Q: The target is large ribosomal subunit protein bL21 from Beijerinckia indica subsp. indica.

Target sequence: MFAVIKTGGKQYSVAADDIITVMTLQGEPGDAVTFDSVLMLAGEGEPKIGAPFIAGATVSGEIVEQTRGPKVISFKKRRRQNSKRKRGHRQDLTLVKITGINA

Starting nanobody, numbered sequentially: QVQLQESGGGLVQAGGSLRLSCTYSGQTDSIYLMGWFRQAPGKERETVATINFETGRTQYADAVKGRFTISRDNAKDTVYLEMNSLKPEDTAVYYCASVQVDYYGGTQMNWGQGTQVTVSS

Here is the predicted structure of the unmutated complex.
């Protein structure tokens, strides 16, 4: 069985025991999370498609790590400063282990 | 809208191999994933294999793992199902399907006409 979920403006196709990297979620490693925006379920029976979401369907996960993505470099030039300053920005991300798909 | 055309079904002996093809056309930029599904007589249609168009990730039903391979050829707008070590229980109508996510976040599923695969003992 797998599901397609939508979170943080992106879609993820997931199965149990998968680890996915999503936009940051509140919580600590070990905390349970629930994804309730399920677009699709597929498995041994007829596939289900949401309109836009499947009512009552959820995907359960557990926070594994709060982390940051690759460094993104941005430049700011200010009129009173004649310096080019590189400031590394990283997106806050959350690693989630998928623990179950609840139809 | 997405249009799907399946080919490659037929009669094959147990232990044999078969390759199904599904050519997709139309508004194909919205395809999020494609897959193969099958329905044996008197049974519900079940998932066989899927391929995610964003990531290339494949998924398989347990009954076909290690025997079937789904793949995509972007140049030919075609998804394949290579079926090896075929068993009589693989006998079914095989359907290609596409899953689209539209601009407004809705999800649509389109189906091919189905192609018969018959595996004789």
């Amino acid at each position: 069985m797998f599901a397609v979920i939508k979170t943080g403006g992106k879609q993820y196709s997931v199965a149990a025991d998968d680890i996915i990297t999503v936009m940051t979620l509140q919580g600590e490693p070990g905390d349970a999370v629930t994804f309730d925006s399920v677009l699709m379920l597929a498995g041994e029976g007829e596939p289900k498609i949401g309109a836009p979401f499947i009512a009552g369907a959820t995907v359960s996960g557990e926070i594994v790590e709060q982390t940051r993505g690759p460094k993104v470099i941005s430049f700011k030039k200010r009129r009173r400063q004649n310096s080019k300053r590189k400031r590394g920005h990283r997106q806050d991300l959350t690693l989630v282990k998928i623990t179950g798909i609840n139809a | 809208q997405v249009q799907l055309q399946e080919s490659g079904g037929g009669l094959v002996q147990a232990g044999g191999s078969l390759r199904l093809s599904c050519t997709y056309s139309g508004q194909t930029d919205s395809i999020y994933l494609m897959g193969w599904f099958r329905q044996a007589p008197g049974k519900e249609r079940e998932t066989v294999a899927t391929i995610n168009f964003e990531t290339g990730r494949t998924q398989y039903a347990d009954a076909v793992k290690g025997r079937f391979t789904i793949s995509r050829d972007n140049a030919k707008d075609t998804v394949y199902l290579e079926m090896n070590s075929l068993k009589p229980e693989d006998t079914a109508v095989y359907y290609c399907a596409s899953v689209q996510v539209d601009y407004y976040g809705g999800t649509q599923m389109n189906w091919g006409q189905g192609t018969q695969v018959t595996v004789s003992s």

All structures and binding effects here come from computation, not measurement.

The binder's Tyr32, in CDR1, rests against target Val4 and Gln11 and hydrogen-bonds to the Gln11 backbone. What does Y32R do?

A: It is predicted to be very harmful, leaving no reliable binding pose. A flexible, charged arginine probably cannot reproduce the ring's packing.

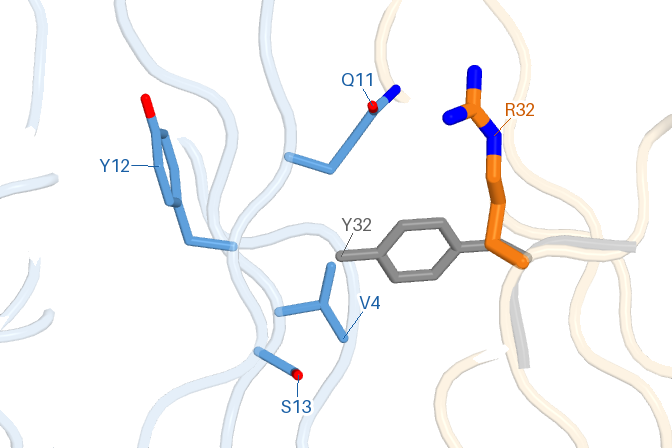
Y32R is overlaid on the baseline pose, with the old side chain gray, the new orange, and target residues, including Val4 and Gln11, blue. Here and below, any dashes link polar atoms that lie close in one sampled model; a bond that most other predictions lack is treated as absent in the text.

Q: What about Y32H+L33W, which also replaces a leucine grazing target Phe2 and Val4?

A: This too is predicted to do great harm. No convincing complex forms; histidine may be too polar, tryptophan too large, or both.

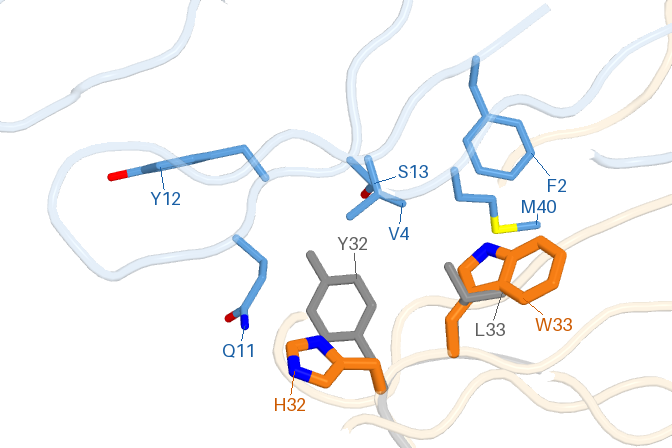
Y32H+L33W is overlaid on the baseline pose near target Phe2, Val4 and Gln11.

Q: In CDR2, Gln59 lies against target Phe2. How does Q59W fare?

A: The prediction is strongly harmful, with the binder's placement uncertain. There may be no room for an indole ring.

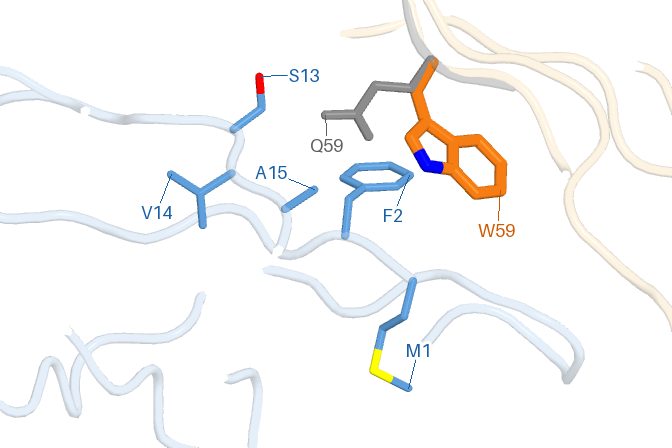
Q59W is overlaid on the baseline pose beside target Phe2 and Ala15.

Q: And L33Q, at the leucine brushing target Phe2 and Val4?

A: It is predicted to be very harmful. The variant has no dependable pose, suggesting that an amide suits these hydrophobic neighbors poorly.

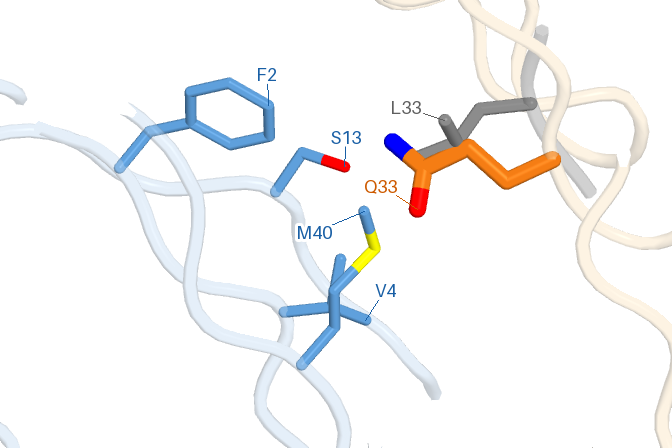
L33Q is shown with target Phe2 and Val4.

Q: Thr50, in CDR2, also contacts target Phe2. What happens with T50S?

A: This replacement is predicted to be very helpful and becomes the baseline. Ser50 keeps the contact, while binder Leu33 now packs against target Phe2 and binder Gln59 hydrogen-bonds to target Asp18. Removing a methyl group may let the surrounding surfaces settle together.

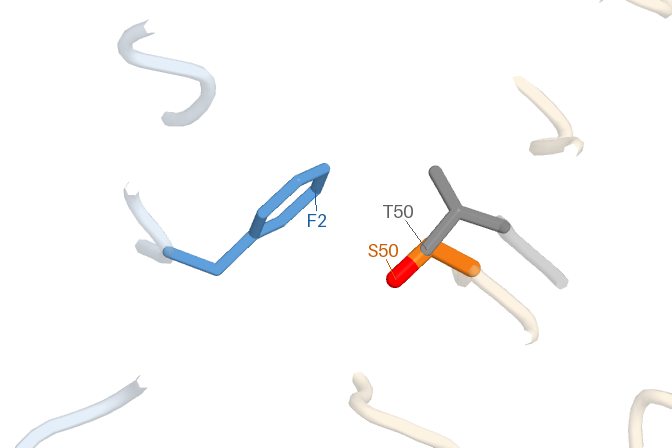
T50S is shown beside target Phe2.

Q: With Leu33 now against target Phe2, what does L33F do?

A: It is expected to be very harmful. No clear binding arrangement emerges, perhaps because the larger ring crowds the site.

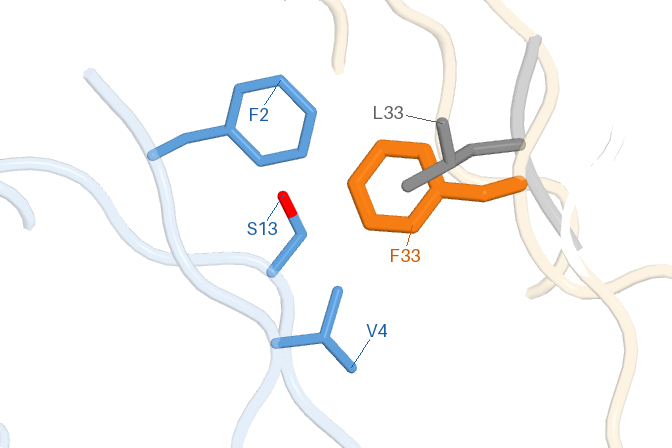
L33F appears with target Phe2, Val4 and Ser13.

Q: CDR2's Asn52 hydrogen-bonds to target Ser13. Binder Gln59 touches target Phe2 and Ala15 and bonds to Asp18 and the Ser13 backbone. What of N52K+Q59M?

A: Together they are predicted to be highly harmful, and the pose becomes unreliable. Losing both amides plausibly dismantles the hydrogen bonding, though neither replacement can be singled out.

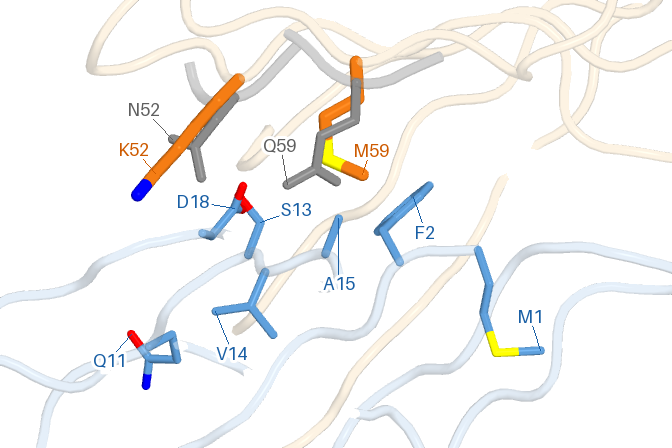
N52K+Q59M appears with target Phe2, Ser13, Ala15 and Asp18.

Q: L33K+Y103P changes the leucine on target Phe2 and a CDR3 tyrosine whose backbone bonds to target Lys6. What follows?

A: Severe harm is predicted, with no trustworthy pose. Lysine may bring charge into a hydrophobic spot, and proline may distort the loop.

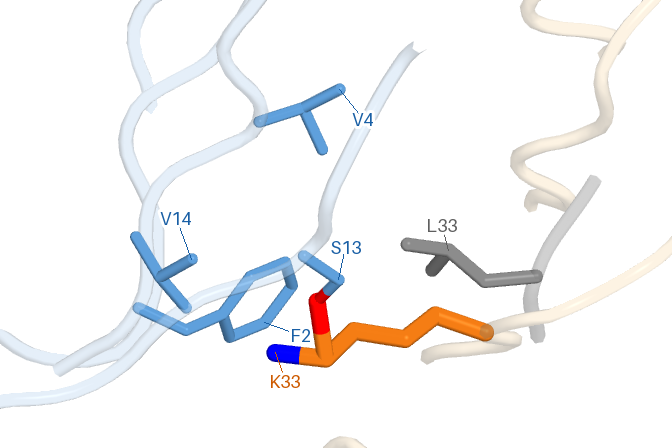
L33K is shown near target Phe2 and Val4.

Q: Binder Tyr32 now bonds to the backbone of target Gln11, Tyr12 and Ser13, while CDR3's Tyr104 skims target Lys6 and Pro52. How about Y32P+Y104R?

A: The pair is predicted to be very harmful. The binder finds no definite position, possibly because proline removes the aromatic packing, although arginine could contribute.

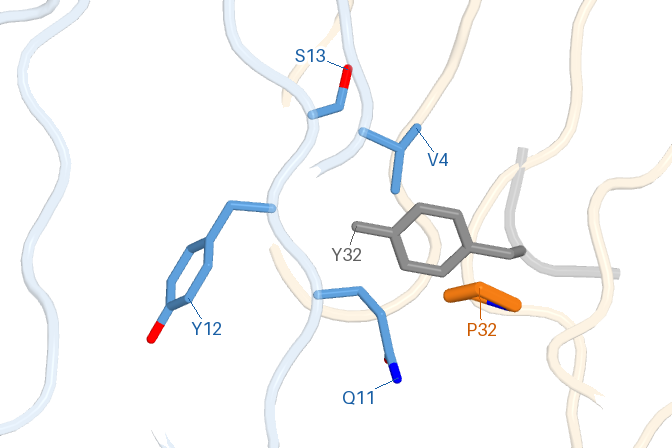
Y32P is shown with target Val4, Gln11, Tyr12 and Ser13.

Q: Y32F+T107H alters that same Tyr32 and a CDR3 threonine touching target Ile49. What is the result?

A: It is predicted to be very harmful. Phe32 still meets target Val4 and Gln11 but lacks tyrosine's hydrogen bonds, and His107 contacts target Leu39 instead of Ile49. This variant alone cannot show which loss matters.

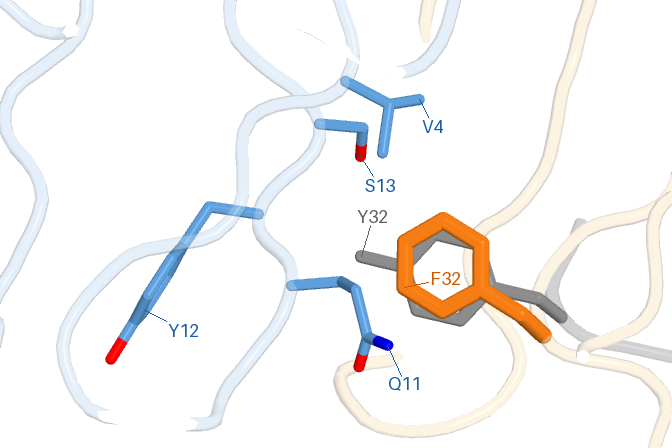
Y32F appears beside target Val4 and Gln11.

Q: What about L33P+D102G, replacing the leucine on target Phe2 and a CDR3 aspartate that just reaches target Gln11?

A: Predictions rate it very harmful. Pro33 touches target Phe2 and Ser13, and Gly102 has no lasting contact. The binder gains contacts with target Ala42 and Leu39, but its Tyr32 loses the bond to target Tyr12 and its Gln59 leaves target Phe2. Altered backbone flexibility may shift the loops.

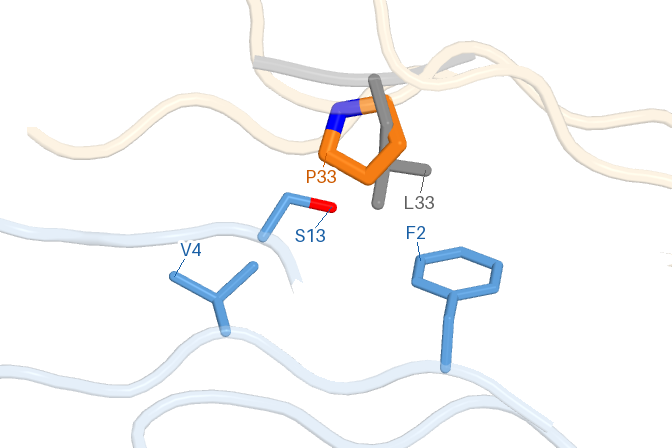
L33P is shown near target Phe2 and Ser13, with the baseline overlaid on the variant's pose.

Q: And Y32F+D102E, at the hydrogen-bonding tyrosine and that same aspartate?

A: This variant is predicted to be helpful, and both replacements join T50S in the baseline. Phe32 lies against target Val4, Gln11, Tyr12 and Ser13, while Glu102 makes no stable contact. Their shares of the gain are unknown, but the hydroxyl seems dispensable, which casts suspicion on histidine in Y32F+T107H.

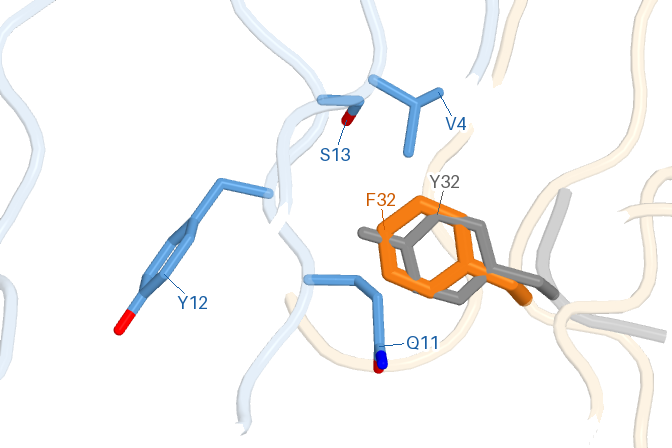
Y32F appears with target Val4, Gln11, Tyr12 and Ser13.

Q: L33V+G105W changes the leucine on target Phe2 and a CDR3 glycine lightly touching target Lys6, Leu39 and Pro52. How does it compare?

A: It is predicted to be harmless but no improvement, so the baseline stands. Val33 keeps the Phe2 contact, and Trp105 finds no steady partner. In the framework, Phe37 gains target Ala42 while Arg45 loses its backbone bond to target Glu46, changes that may offset each other.

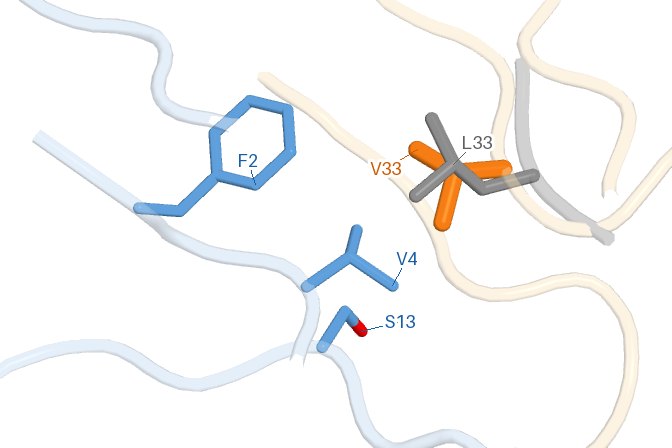
L33V is shown beside target Phe2 and Val4.

Q: What does G105D+T107V do, at that glycine and the threonine on target Ile49?

A: The predicted effect is neutral, and neither replacement is kept. Asp105 forms a salt bridge with target Lys6, and Val107 touches target Leu39 and Ile49. The added contacts do not explain the result; the cost of stripping water from aspartate might cancel them.

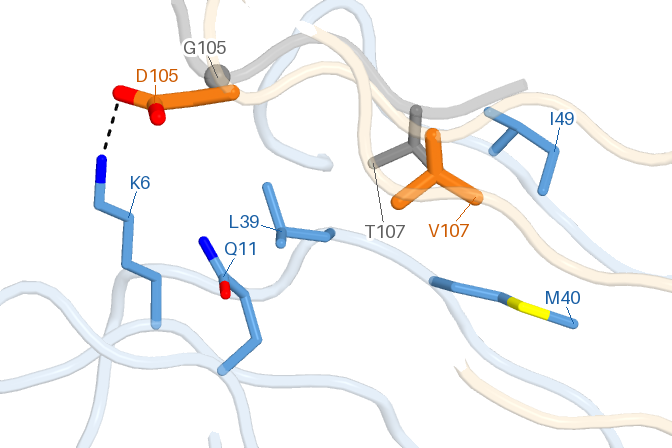
G105D+T107V appears with target Lys6, Leu39 and Ile49.

Q: Binder Phe32 covers target Val4 and Gln11 through Ser13, and binder Thr107 still meets target Ile49. What about F32T+T107Y?

A: That is predicted to be severely harmful, giving no credible pose. Threonine probably covers too little surface, and tyrosine may be too bulky at 107.

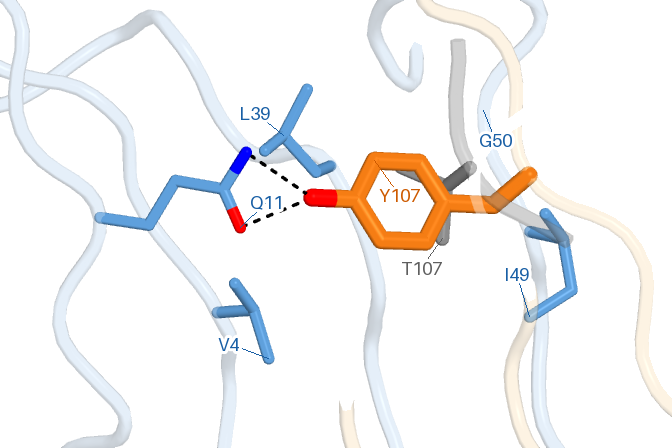
T107Y is shown near target Leu39 and Ile49.

Q: CDR3's Gly106 has no persistent contact, unlike the neighboring threonine on target Ile49. How does G106Y+T107V fare?

A: It is predicted to be helpful and becomes the baseline. Tyr106 reaches target Ala51 and Pro52, Val107 nestles against target Leu39, Met40 and Ile49, and framework Thr47 gains target Ala42. Broader hydrophobic coverage is the likely reason, though neither replacement is tested alone.

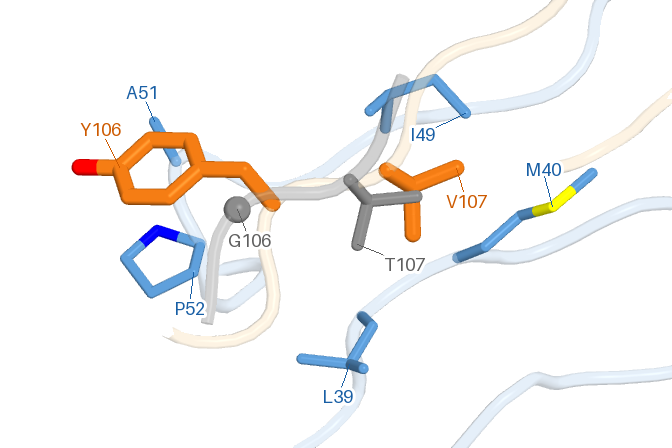
G106Y+T107V appears with target Leu39, Met40, Ile49, Ala51 and Pro52.

Q: Which design is best overall?

A: The one carrying Y32F+T50S+D102E+G106Y+T107V. It is predicted to be far better than the start, with a confidently modelled interface.

Final sequence: QVQLQESGGGLVQAGGSLRLSCTYSGQTDSIFLMGWFRQAPGKERETVASINFETGRTQYADAVKGRFTISRDNAKDTVYLEMNSLKPEDTAVYYCASVQVEYYGYVQMNWGQGTQVTVSS

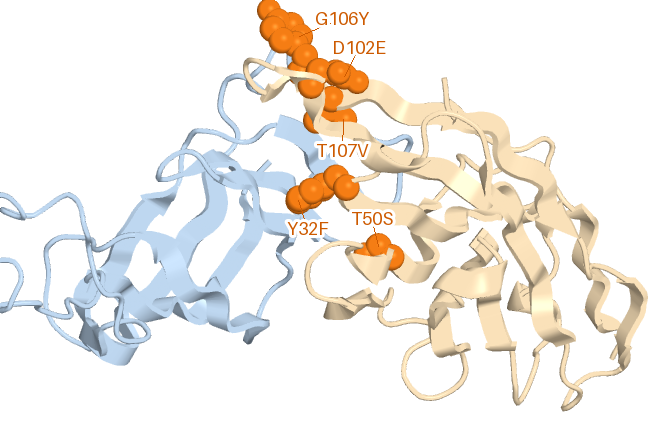
The final complex shows the target in pale blue and the binder in pale orange, with side chains that differ from the start as orange spheres.

Q: What does this target want from a binder?

A: The predictions favor close packing on two patches. Around the target's strand residues Phe2, Val4 and Gln11 through Ser13, they favor a binder with phenylalanine or tyrosine at 32, a modest aliphatic residue at 33, and serine over threonine at 50. The binder's Asn52 and Gln59 amides add hydrogen bonds to target Ser13 and Asp18.

On the second patch, they favor binder Val107 against target Leu39, Met40 and Ile49, paired with binder Tyr106 over target Ala51 and Pro52. The binder's Val99 and Met109 also cover target Met40, and its framework residues Phe37, Arg45, Thr47 and Trp111 hold the target loop from Gly43 to Pro47, though no variant tests these.

The predictions disfavor arginine at 32, glutamine or phenylalanine at 33, and tryptophan at 59. Less certainly, since the evidence comes from paired replacements, they argue against prolines in CDR1 and CDR3, rings at 107, and giving up both CDR2 amides.